The binder covers a patch on a group 1 truncated hemoglobin from Xanthomonas, where short helices and their connecting loops present nonpolar side chains bordered by polar and charged ones. All structures and binding effects described here are model predictions, not experimental findings.

The target sequence is: MNRWLRGCLMCMLCLLGACATTRTQPTLYDELGGQAGIEALVETMLSRIADDQRIVDKFARVNIVMLNARLVQKFCHVADGPCPDTAKSMQQAHQHLAIREGDFNALVEDLNWAMDQQKIPRRTQNRLLARLAAMHGEIVNH

The starting binder is: QLKMNMRPLRLFLKMFIRRVIREAKKAGITDKEEIKKEAFKQARRYYPNADKESNEEAEKMFEELFEELFEESQQ

In silico complex, binder last:
Amino acid sequence: MNRWLRGCLMCMLCLLGACATTRTQPTLYDELGGQAGIEALVETMLSRIADDQRIVDKFARVNIVMLNARLVQKFCHVADGPCPDTAKSMQQAHQHLAIREGDFNALVEDLNWAMDQQKIPRRTQNRLLARLAAMHGEIVNH
Amino acid sequence: QLKMNMRPLRLFLKMFIRRVIREAKKAGITDKEEIKKEAFKQARRYYPNADKESNEEAEKMFEELFEELFEESQQ
């Protein structure tokens, strides 16, 4: 019963928000800013990749408009948004890119940069990266 | 339709064209048409499978961006 020692009576009903612990916890999709936020994130990431000499040539002969659409859809799905899983499409695209471990690190750095530009909180960034890392293990390895 | 957002392509082309112009200057290449030809050849790598209308829109976008960015680089 140490909780009463805090003396947070003025908002205790809201703070007792047992309702809040049982109610809506925002999805990762919501925390990324929904569809519009994910679209901005992917656009910012692709813009950064375009200026990244380490990896830009890996995107030679890739349709950037289609890649943008597929990344938006994939991030939406991974973030528990209202999007179907397109894992087959992403796996097929990977087979032609010959992604190396160094290339993956550069992609992560560019994504991190884009998330910073969108003012996405670090906790939210780490949640997205964790889910993408699980998916990456299926694609790269291997 | 939902996949026809051309804004990412515009940003990608803009940054790519600036890089091609910058590298041409470093290499001592000053001919505008030669630079434009190289930029266009490389840009097509990123949309060679788009449908006819998207390709025409992308080519118009490239022309507008190249003229703008080349002029900027001469300032």
């Amino acid at each position: 019963m140490n909780r009463w020692l805090r003396g947070c009576l003025m908002c205790m009903l809201c703070l007792l928000g047992a309702c809040a612990t049982t109610r809506t916890q925002p999805t990762l999709y919501d925390e990324l800013g929904g569809q519009a936020g994910i679209e901005a994130l992917v656009e910012t990431m692709l813009s950064r990749i375009a200026d990244d000499q380490r990896i830009v040539d890996k995107f030679a002969r890739v349709n950037i408009v289609m890649l943008n659409a597929r990344l938006v859809q994939k991030f939406c799905h991974v973030a528990d948004g209202p999007c179907p899983d397109t894992a087959k499409s992403m796996q097929q695209a990977h087979q032609h890119l010959a992604i190396r471990e160094g290339d993956f690190n550069a992609l992560v750095e560019d994504l991190n940069w884009a998330m910073d530009q969108q003012k996405i909180p670090r906790r939210t960034q780490n949640r997205l990266l964790a889910r993408l890392a699980a998916m990456h293990g299926e694609i790269v390895n291997h | 339709q939902l996949k026809m957002n051309m804004r990412p392509l515009r940003l990608f082309l803009k940054m790519f064209i600036r890089r091609v112009i910058r590298e041409a200057k470093k290499a001592g290449i000053t001919d505008k048409e030669e630079i434009k030809k190289e930029a266009f050849k490389q840009a097509r790598r990123y949309y060679p499978n788009a449908d006819k209308e998207s390709n025409e829109e992308a080519e118009k976008m490239f022309e507008e961006l190249f003229e703008e960015l080349f002029e900027e680089s001469q300032q």

The binder's first helix lies across this patch. Its Phe12 rests on the target's Leu46, Ala50 and Ile64, with Pro8, Leu9 and Met15 packing nearby and Arg7 forming a salt bridge to target Glu43. From the second helix, Arg45 and Tyr46 make backbone hydrogen bonds to the target stretch from Arg61 to Ile64. This design is the first lead, and every change is to the binder.

With Phe12→Leu/Arg19→Met introduced, predicted affinity falls. Phe12 gives up its broad aromatic face, while Arg19, which only grazes target Val56, loses its charge. The mutant has no reliable docked position. Lost packing at position 12 is a plausible cause, but the changes cannot be separated here.

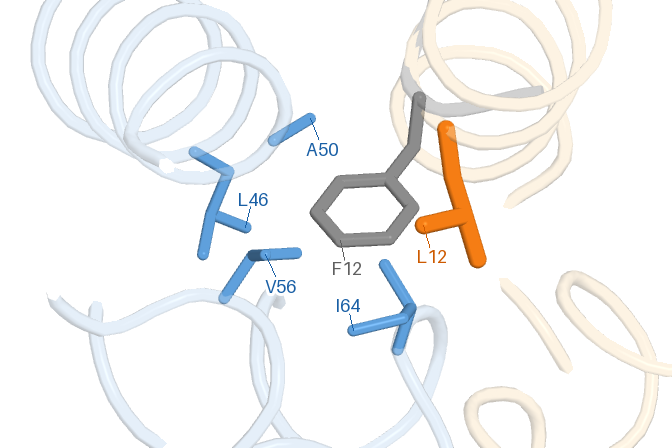
Phe12→Leu overlaid on the earlier pose near Leu46, Ala50 and Ile64, with the old side chain gray, the new one orange and target residues blue. Each close-up shows one of several predicted models, with close polar atoms joined by dashes; the text counts only contacts that most of the models share.

What Pro8→Gln does to modelled binding, relative to the current lead, is reduce it. Proline sits early in the first helix, against target Leu46 and Asn68. The mutant's placement is uncertain, so I can only infer that a flexible, polar chain substitutes poorly for the compact ring.

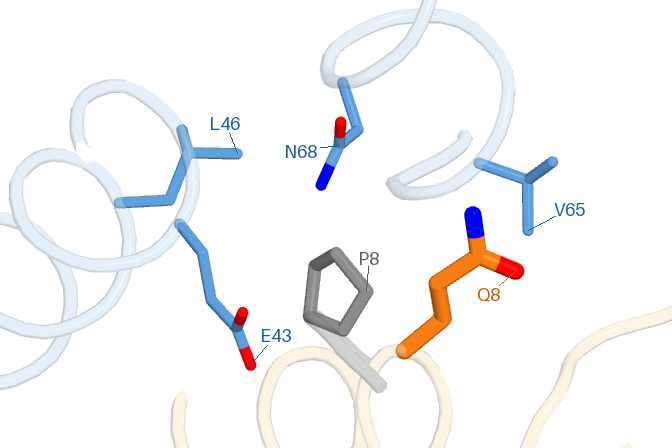
Pro8→Gln beside target Glu43, Leu46 and Asn68.

If Leu9→Phe/Phe12→Leu is engineered in, the target is expected to find the binder a looser partner. The swap moves the aromatic ring from the Leu46, Ala50 and Ile64 patch to the position facing target Val65. No convincing pose emerges, and either change could be responsible.

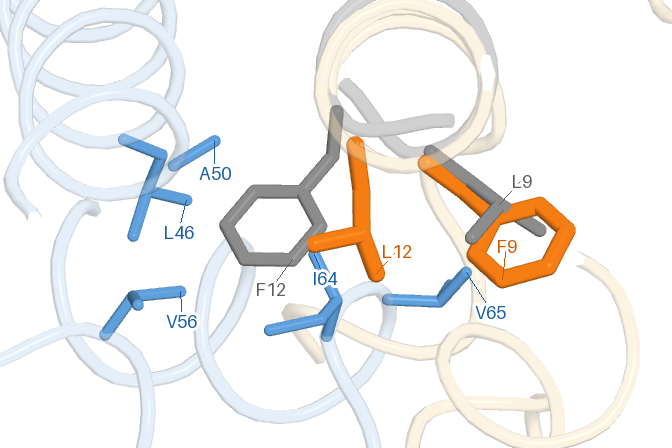
Leu9→Phe/Phe12→Leu overlaid on the earlier pose near target Leu46, Ile64 and Val65.

With Phe12→His, computed affinity drops. Histidine keeps a flat ring, but it is smaller and polar, and the target side chains that phenylalanine touches offer its nitrogens no partners. That may be why the mutant finds no well-defined position.

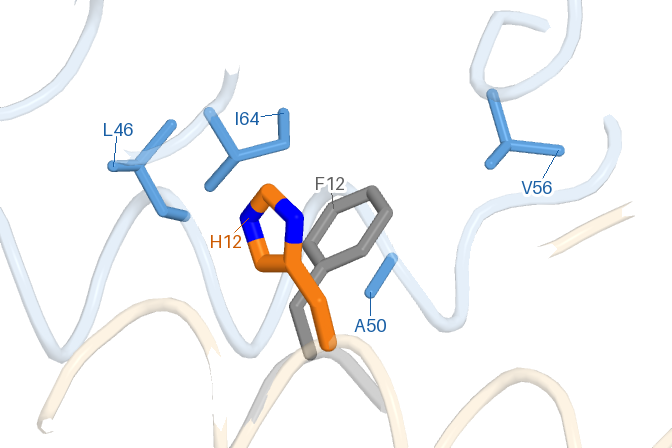
Phe12→His overlaid on the earlier pose among target Leu46, Ala50, Val56 and Ile64.

The effect of Pro8→Leu is to weaken predicted binding. Leucine could in principle make nonpolar contact with target Leu46, yet the pose is again uncertain. Since glutamine fares poorly too, proline's shape or backbone constraint probably matters more than hydrophobicity alone.

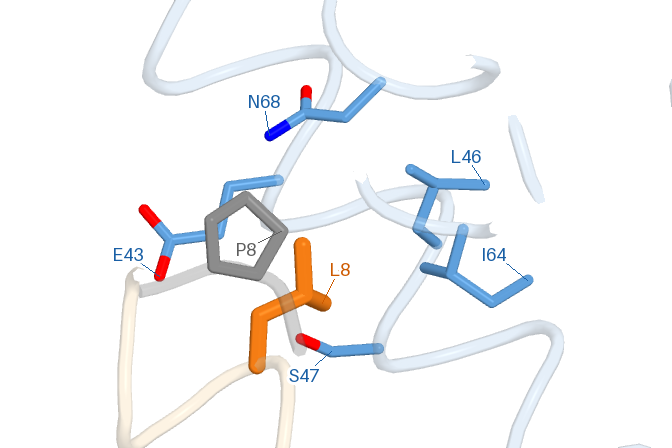
Pro8→Leu near target Glu43, Leu46, Ile64 and Asn68.

Given Leu11→His, the target should find the binder a tighter partner in the model. Leucine only brushes target Glu43 and Ser47, whereas histidine packs against Ser47 and hydrogen bonds to it. The binder's Pro8 also gains contact with Glu43, and its Phe12 with Phe59. A polar ring seems better matched to this polar rim, and the mutant becomes the current lead.

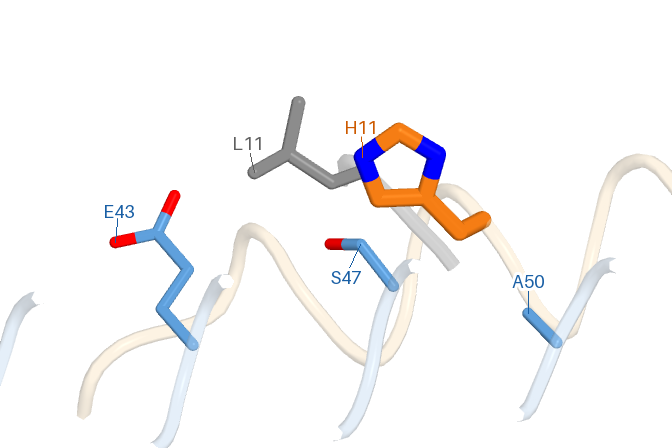
Leu11→His beside target Glu43, Ser47 and Ala50.

With Asn49→Gln introduced, predicted affinity holds steady. This loop residue hardly reaches target Asn63, and lengthening the amide by a methylene leaves the contact just as marginal. The change is not kept.

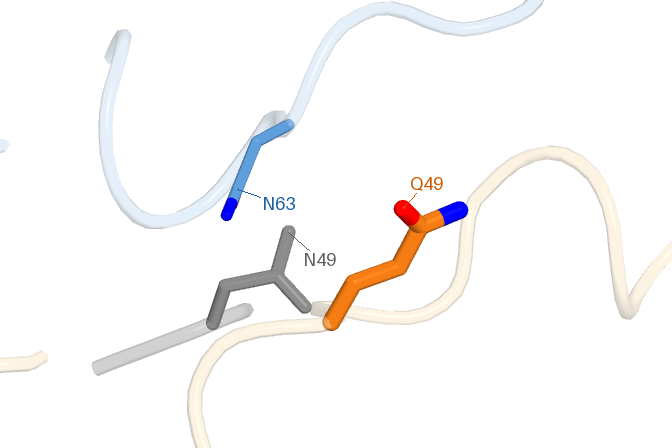
Asn49→Gln near target Asn63.

What Pro48→Leu does to computed binding is essentially nothing. In the same loop, proline's packing on target Val65 gives way to a backbone hydrogen bond with Asn63. The binder's Tyr46 trades a hydrogen bond to the Ala60 backbone for one to the Ile64 backbone, and Phe12 loses Phe59. The gains and losses appear to cancel, so proline stays.

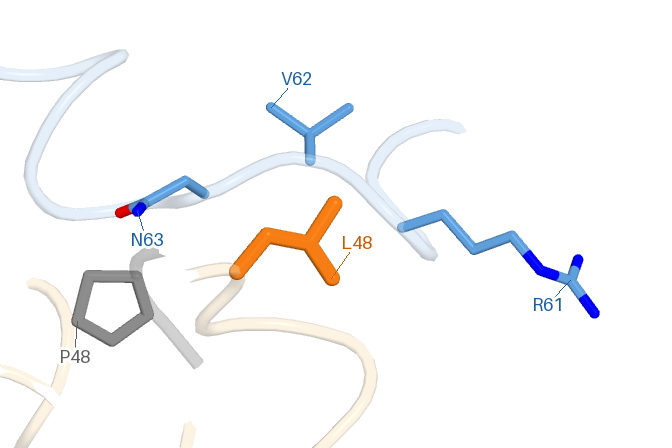
Pro48→Leu near target Arg61, Val62 and Asn63, with the old binder overlaid on the new pose.

If Arg45→His is built in, the target is predicted to find the binder much the same partner. Arginine, on the second helix, lies close to the like charge of target Arg61; histidine merely skims Ala60, Arg61 and Val62. Any relief of repulsion brings no net benefit, and the current lead stands.

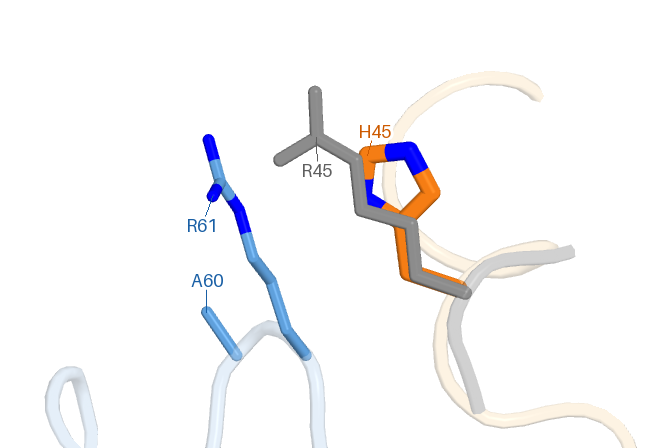
Arg45→His beside target Ala60 and Arg61.

With Phe12→Trp, modelled affinity falls. In the current lead, phenylalanine nestles among target Leu46, Ile49, Ala50, Val56, Phe59 and Ile64. Tryptophan retains most of that packing, but its contact with Leu46 becomes a hydrogen bond to the backbone. The contacts show no obvious defect, though the larger ring may fit less comfortably.

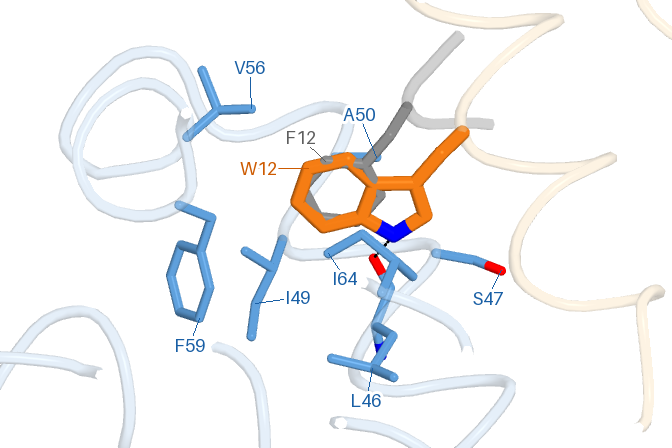
Phe12→Trp surrounded by target Leu46, Ile49, Ala50, Val56, Phe59 and Ile64.

Relative to the current lead, Leu9→Ile reduces predicted binding. Both isomers pack on target Val65, but with isoleucine the binder's Phe12 loses touch with Ile49 and Phe59. Branching closer to the backbone may shift how the helix sits.

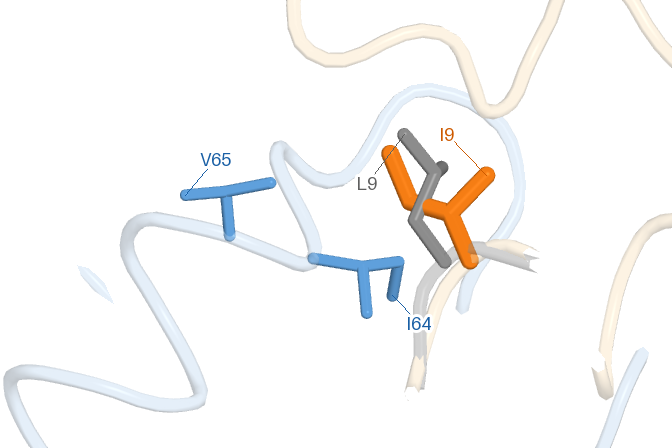
Leu9→Ile beside target Ile64 and Val65.

Faced with Phe12→Val, the target is expected to find the binder a far looser partner. No dependable pose remains. Valine is nonpolar but short, and presumably cannot reach across the pocket that phenylalanine fills between target Leu46, Val56 and Ile64.

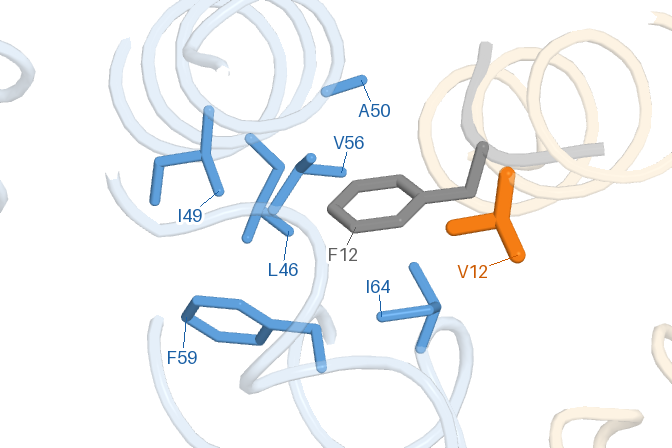
Phe12→Val overlaid on the earlier pose among target Leu46, Ala50, Val56, Phe59 and Ile64.

With Asn5→Asp introduced, computed affinity declines. Asparagine, in the loop before the first helix, makes only glancing contact with target Glu43, Val65 and Asn68. Aspartate has nearly the same shape but puts a negative charge near Glu43, so repulsion is the likely explanation.

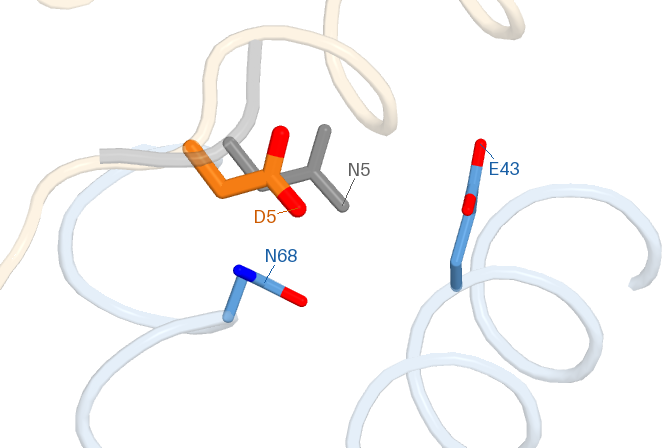
Asn5→Asp near target Glu43 and Asn68.

What Leu9→Arg does to predicted binding is reduce it sharply. A long, charged side chain replaces the leucine on target Val65, and the binder can no longer be placed with confidence. A valine surface offers nothing to compensate a charge, which probably compounds the poor fit in shape.

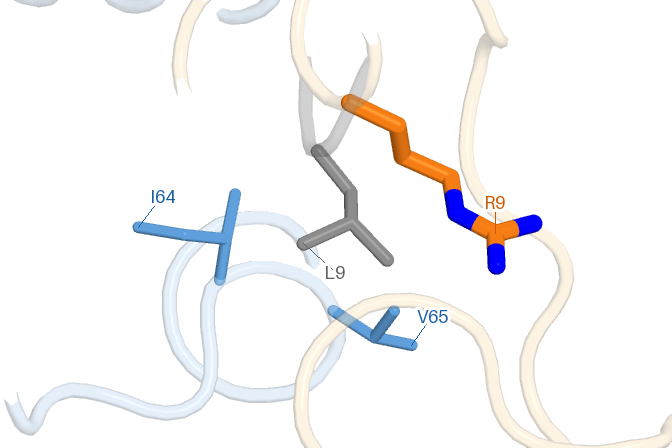
Leu9→Arg beside target Ile64 and Val65.

If Asn55→Gln is engineered in, the target should find the binder a far tighter partner, by prediction. Neither residue, on the third helix, makes lasting contact with the target. Elsewhere, the binder's Arg19 gains a hydrogen bond to Gln53, and Arg45 and Tyr46 form backbone bonds to Arg61 and Ile64. Meanwhile Phe12 loses Phe59, and Tyr46 its bond to the Ala60 backbone. Glutamine favors helices more than asparagine does and may steady the fold, but the contacts do not reveal how it acts. This mutant is now the current lead.

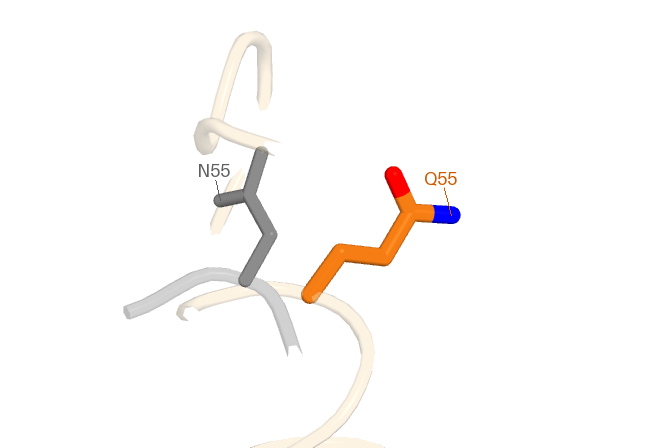
Asn55→Gln, with no target residue close enough to be drawn.

With Leu9→Phe alone, modelled affinity falls steeply. Where leucine packs on target Val65, the ring only grazes Ile64 and Val65. The binder's Tyr46 loses both its packing and its backbone bond to Ile64, and Arg19 lets go of Gln53. The extra bulk seems to unseat the neighboring interface, so all the replacements tried here point to a need for leucine's particular shape.

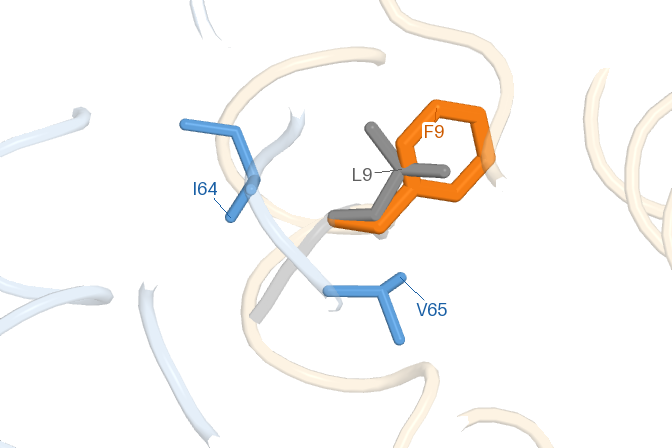
Leu9→Phe beside target Ile64 and Val65.

The effect of Met15→Asn/Glu59→Asp on predicted binding is to improve it. Methionine packs on target Ala50 and Val56; asparagine instead lies against Ser47 and hydrogen bonds to its backbone. Position 59, on the binder's third helix, has no steady target contact either way. His11 gains packing on Glu43, and Arg19 reaches Asp51 and the Ala50 backbone, while Met6 loses Val65 and Pro8 loses Glu43 and Leu46. The interface appears to shift toward polar contacts, though neither change can be credited alone. Both carry forward into the current lead.

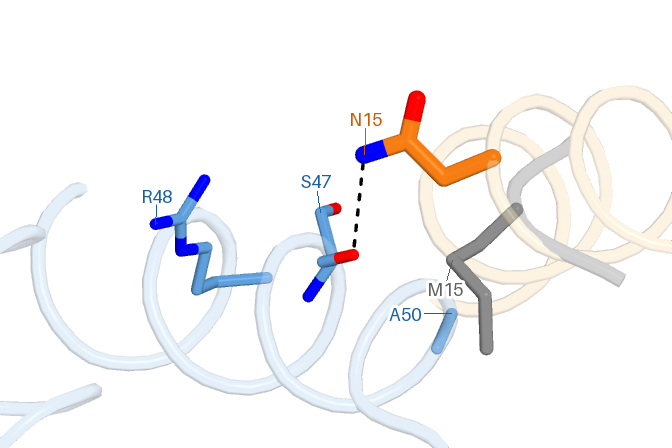
Met15→Asn near target Ser47, Arg48 and Ala50, with the old binder overlaid on the new pose.

Given Arg19→Lys, the target is expected to find the binder a much looser partner. Arginine hydrogen bonds to the backbone of target Ala50 and packs on Asp51 and Gln53. Lysine scarcely touches Gln53, and the binder's Glu23 loses its packing there too. With the charge conserved, the likely loss is the reach and hydrogen bonding of the guanidinium group.

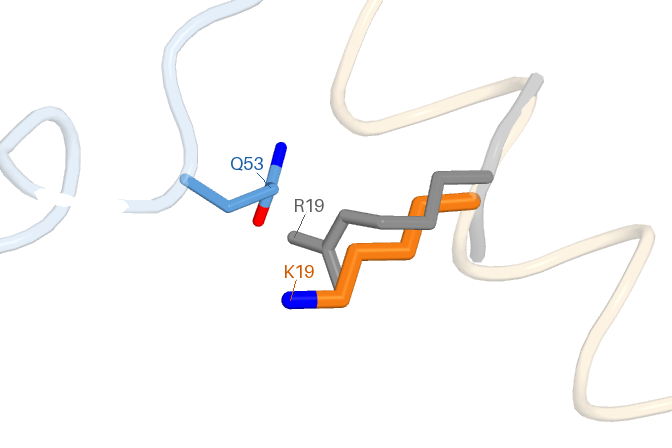
Arg19→Lys near target Gln53, with the old binder overlaid on the new pose.

The best design overall carries Leu11→His/Met15→Asn/Asn55→Gln/Glu59→Asp. It is predicted to bind far better than the starting binder, with a confidently modelled interface.

Its sequence is: QLKMNMRPLRHFLKNFIRRVIREAKKAGITDKEEIKKEAFKQARRYYPNADKESQEEADKMFEELFEELFEESQQ

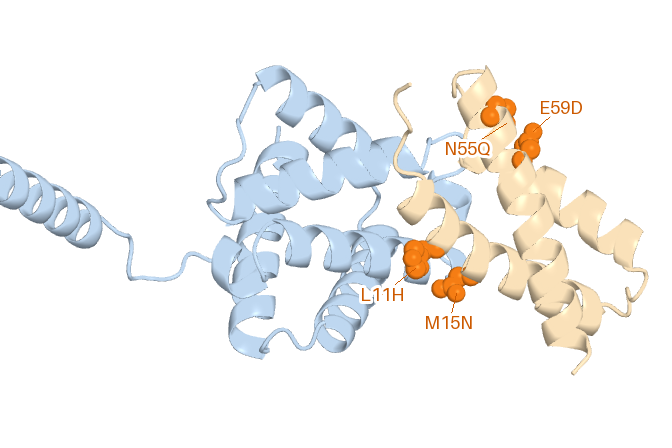
The final complex, with the target pale blue, the binder pale orange and side chains that differ from the start shown as orange spheres.

For this target, the predictions favor a precisely fitted nonpolar center. Binder position 12 wants phenylalanine against Leu46, Ala50 and Ile64, rather than anything smaller, larger or more polar. Position 9 prefers leucine near Val65, and position 8 proline beside Asn68. Tyr46, never varied, adds packing from Val56 to Ile64 and joins Arg45 in pairing with the target backbone.

Around that center, they favor hydrogen-bonding side chains: histidine at 11 for target Glu43 and Ser47, arginine rather than lysine at 19 for Ala50, Asp51 and Gln53, and possibly asparagine at 15, tested only alongside Asp59. In the final model, the binder's Arg7, Arg22 and Arg45 also form salt bridges with target Glu43, Asp51 and Asp57, respectively, and an acid at position 5, near Glu43, is best avoided. Positions 45, 48 and 49 tolerate the substitutions tried, while glutamine is strongly favored over asparagine at 55, even though it lies away from the target.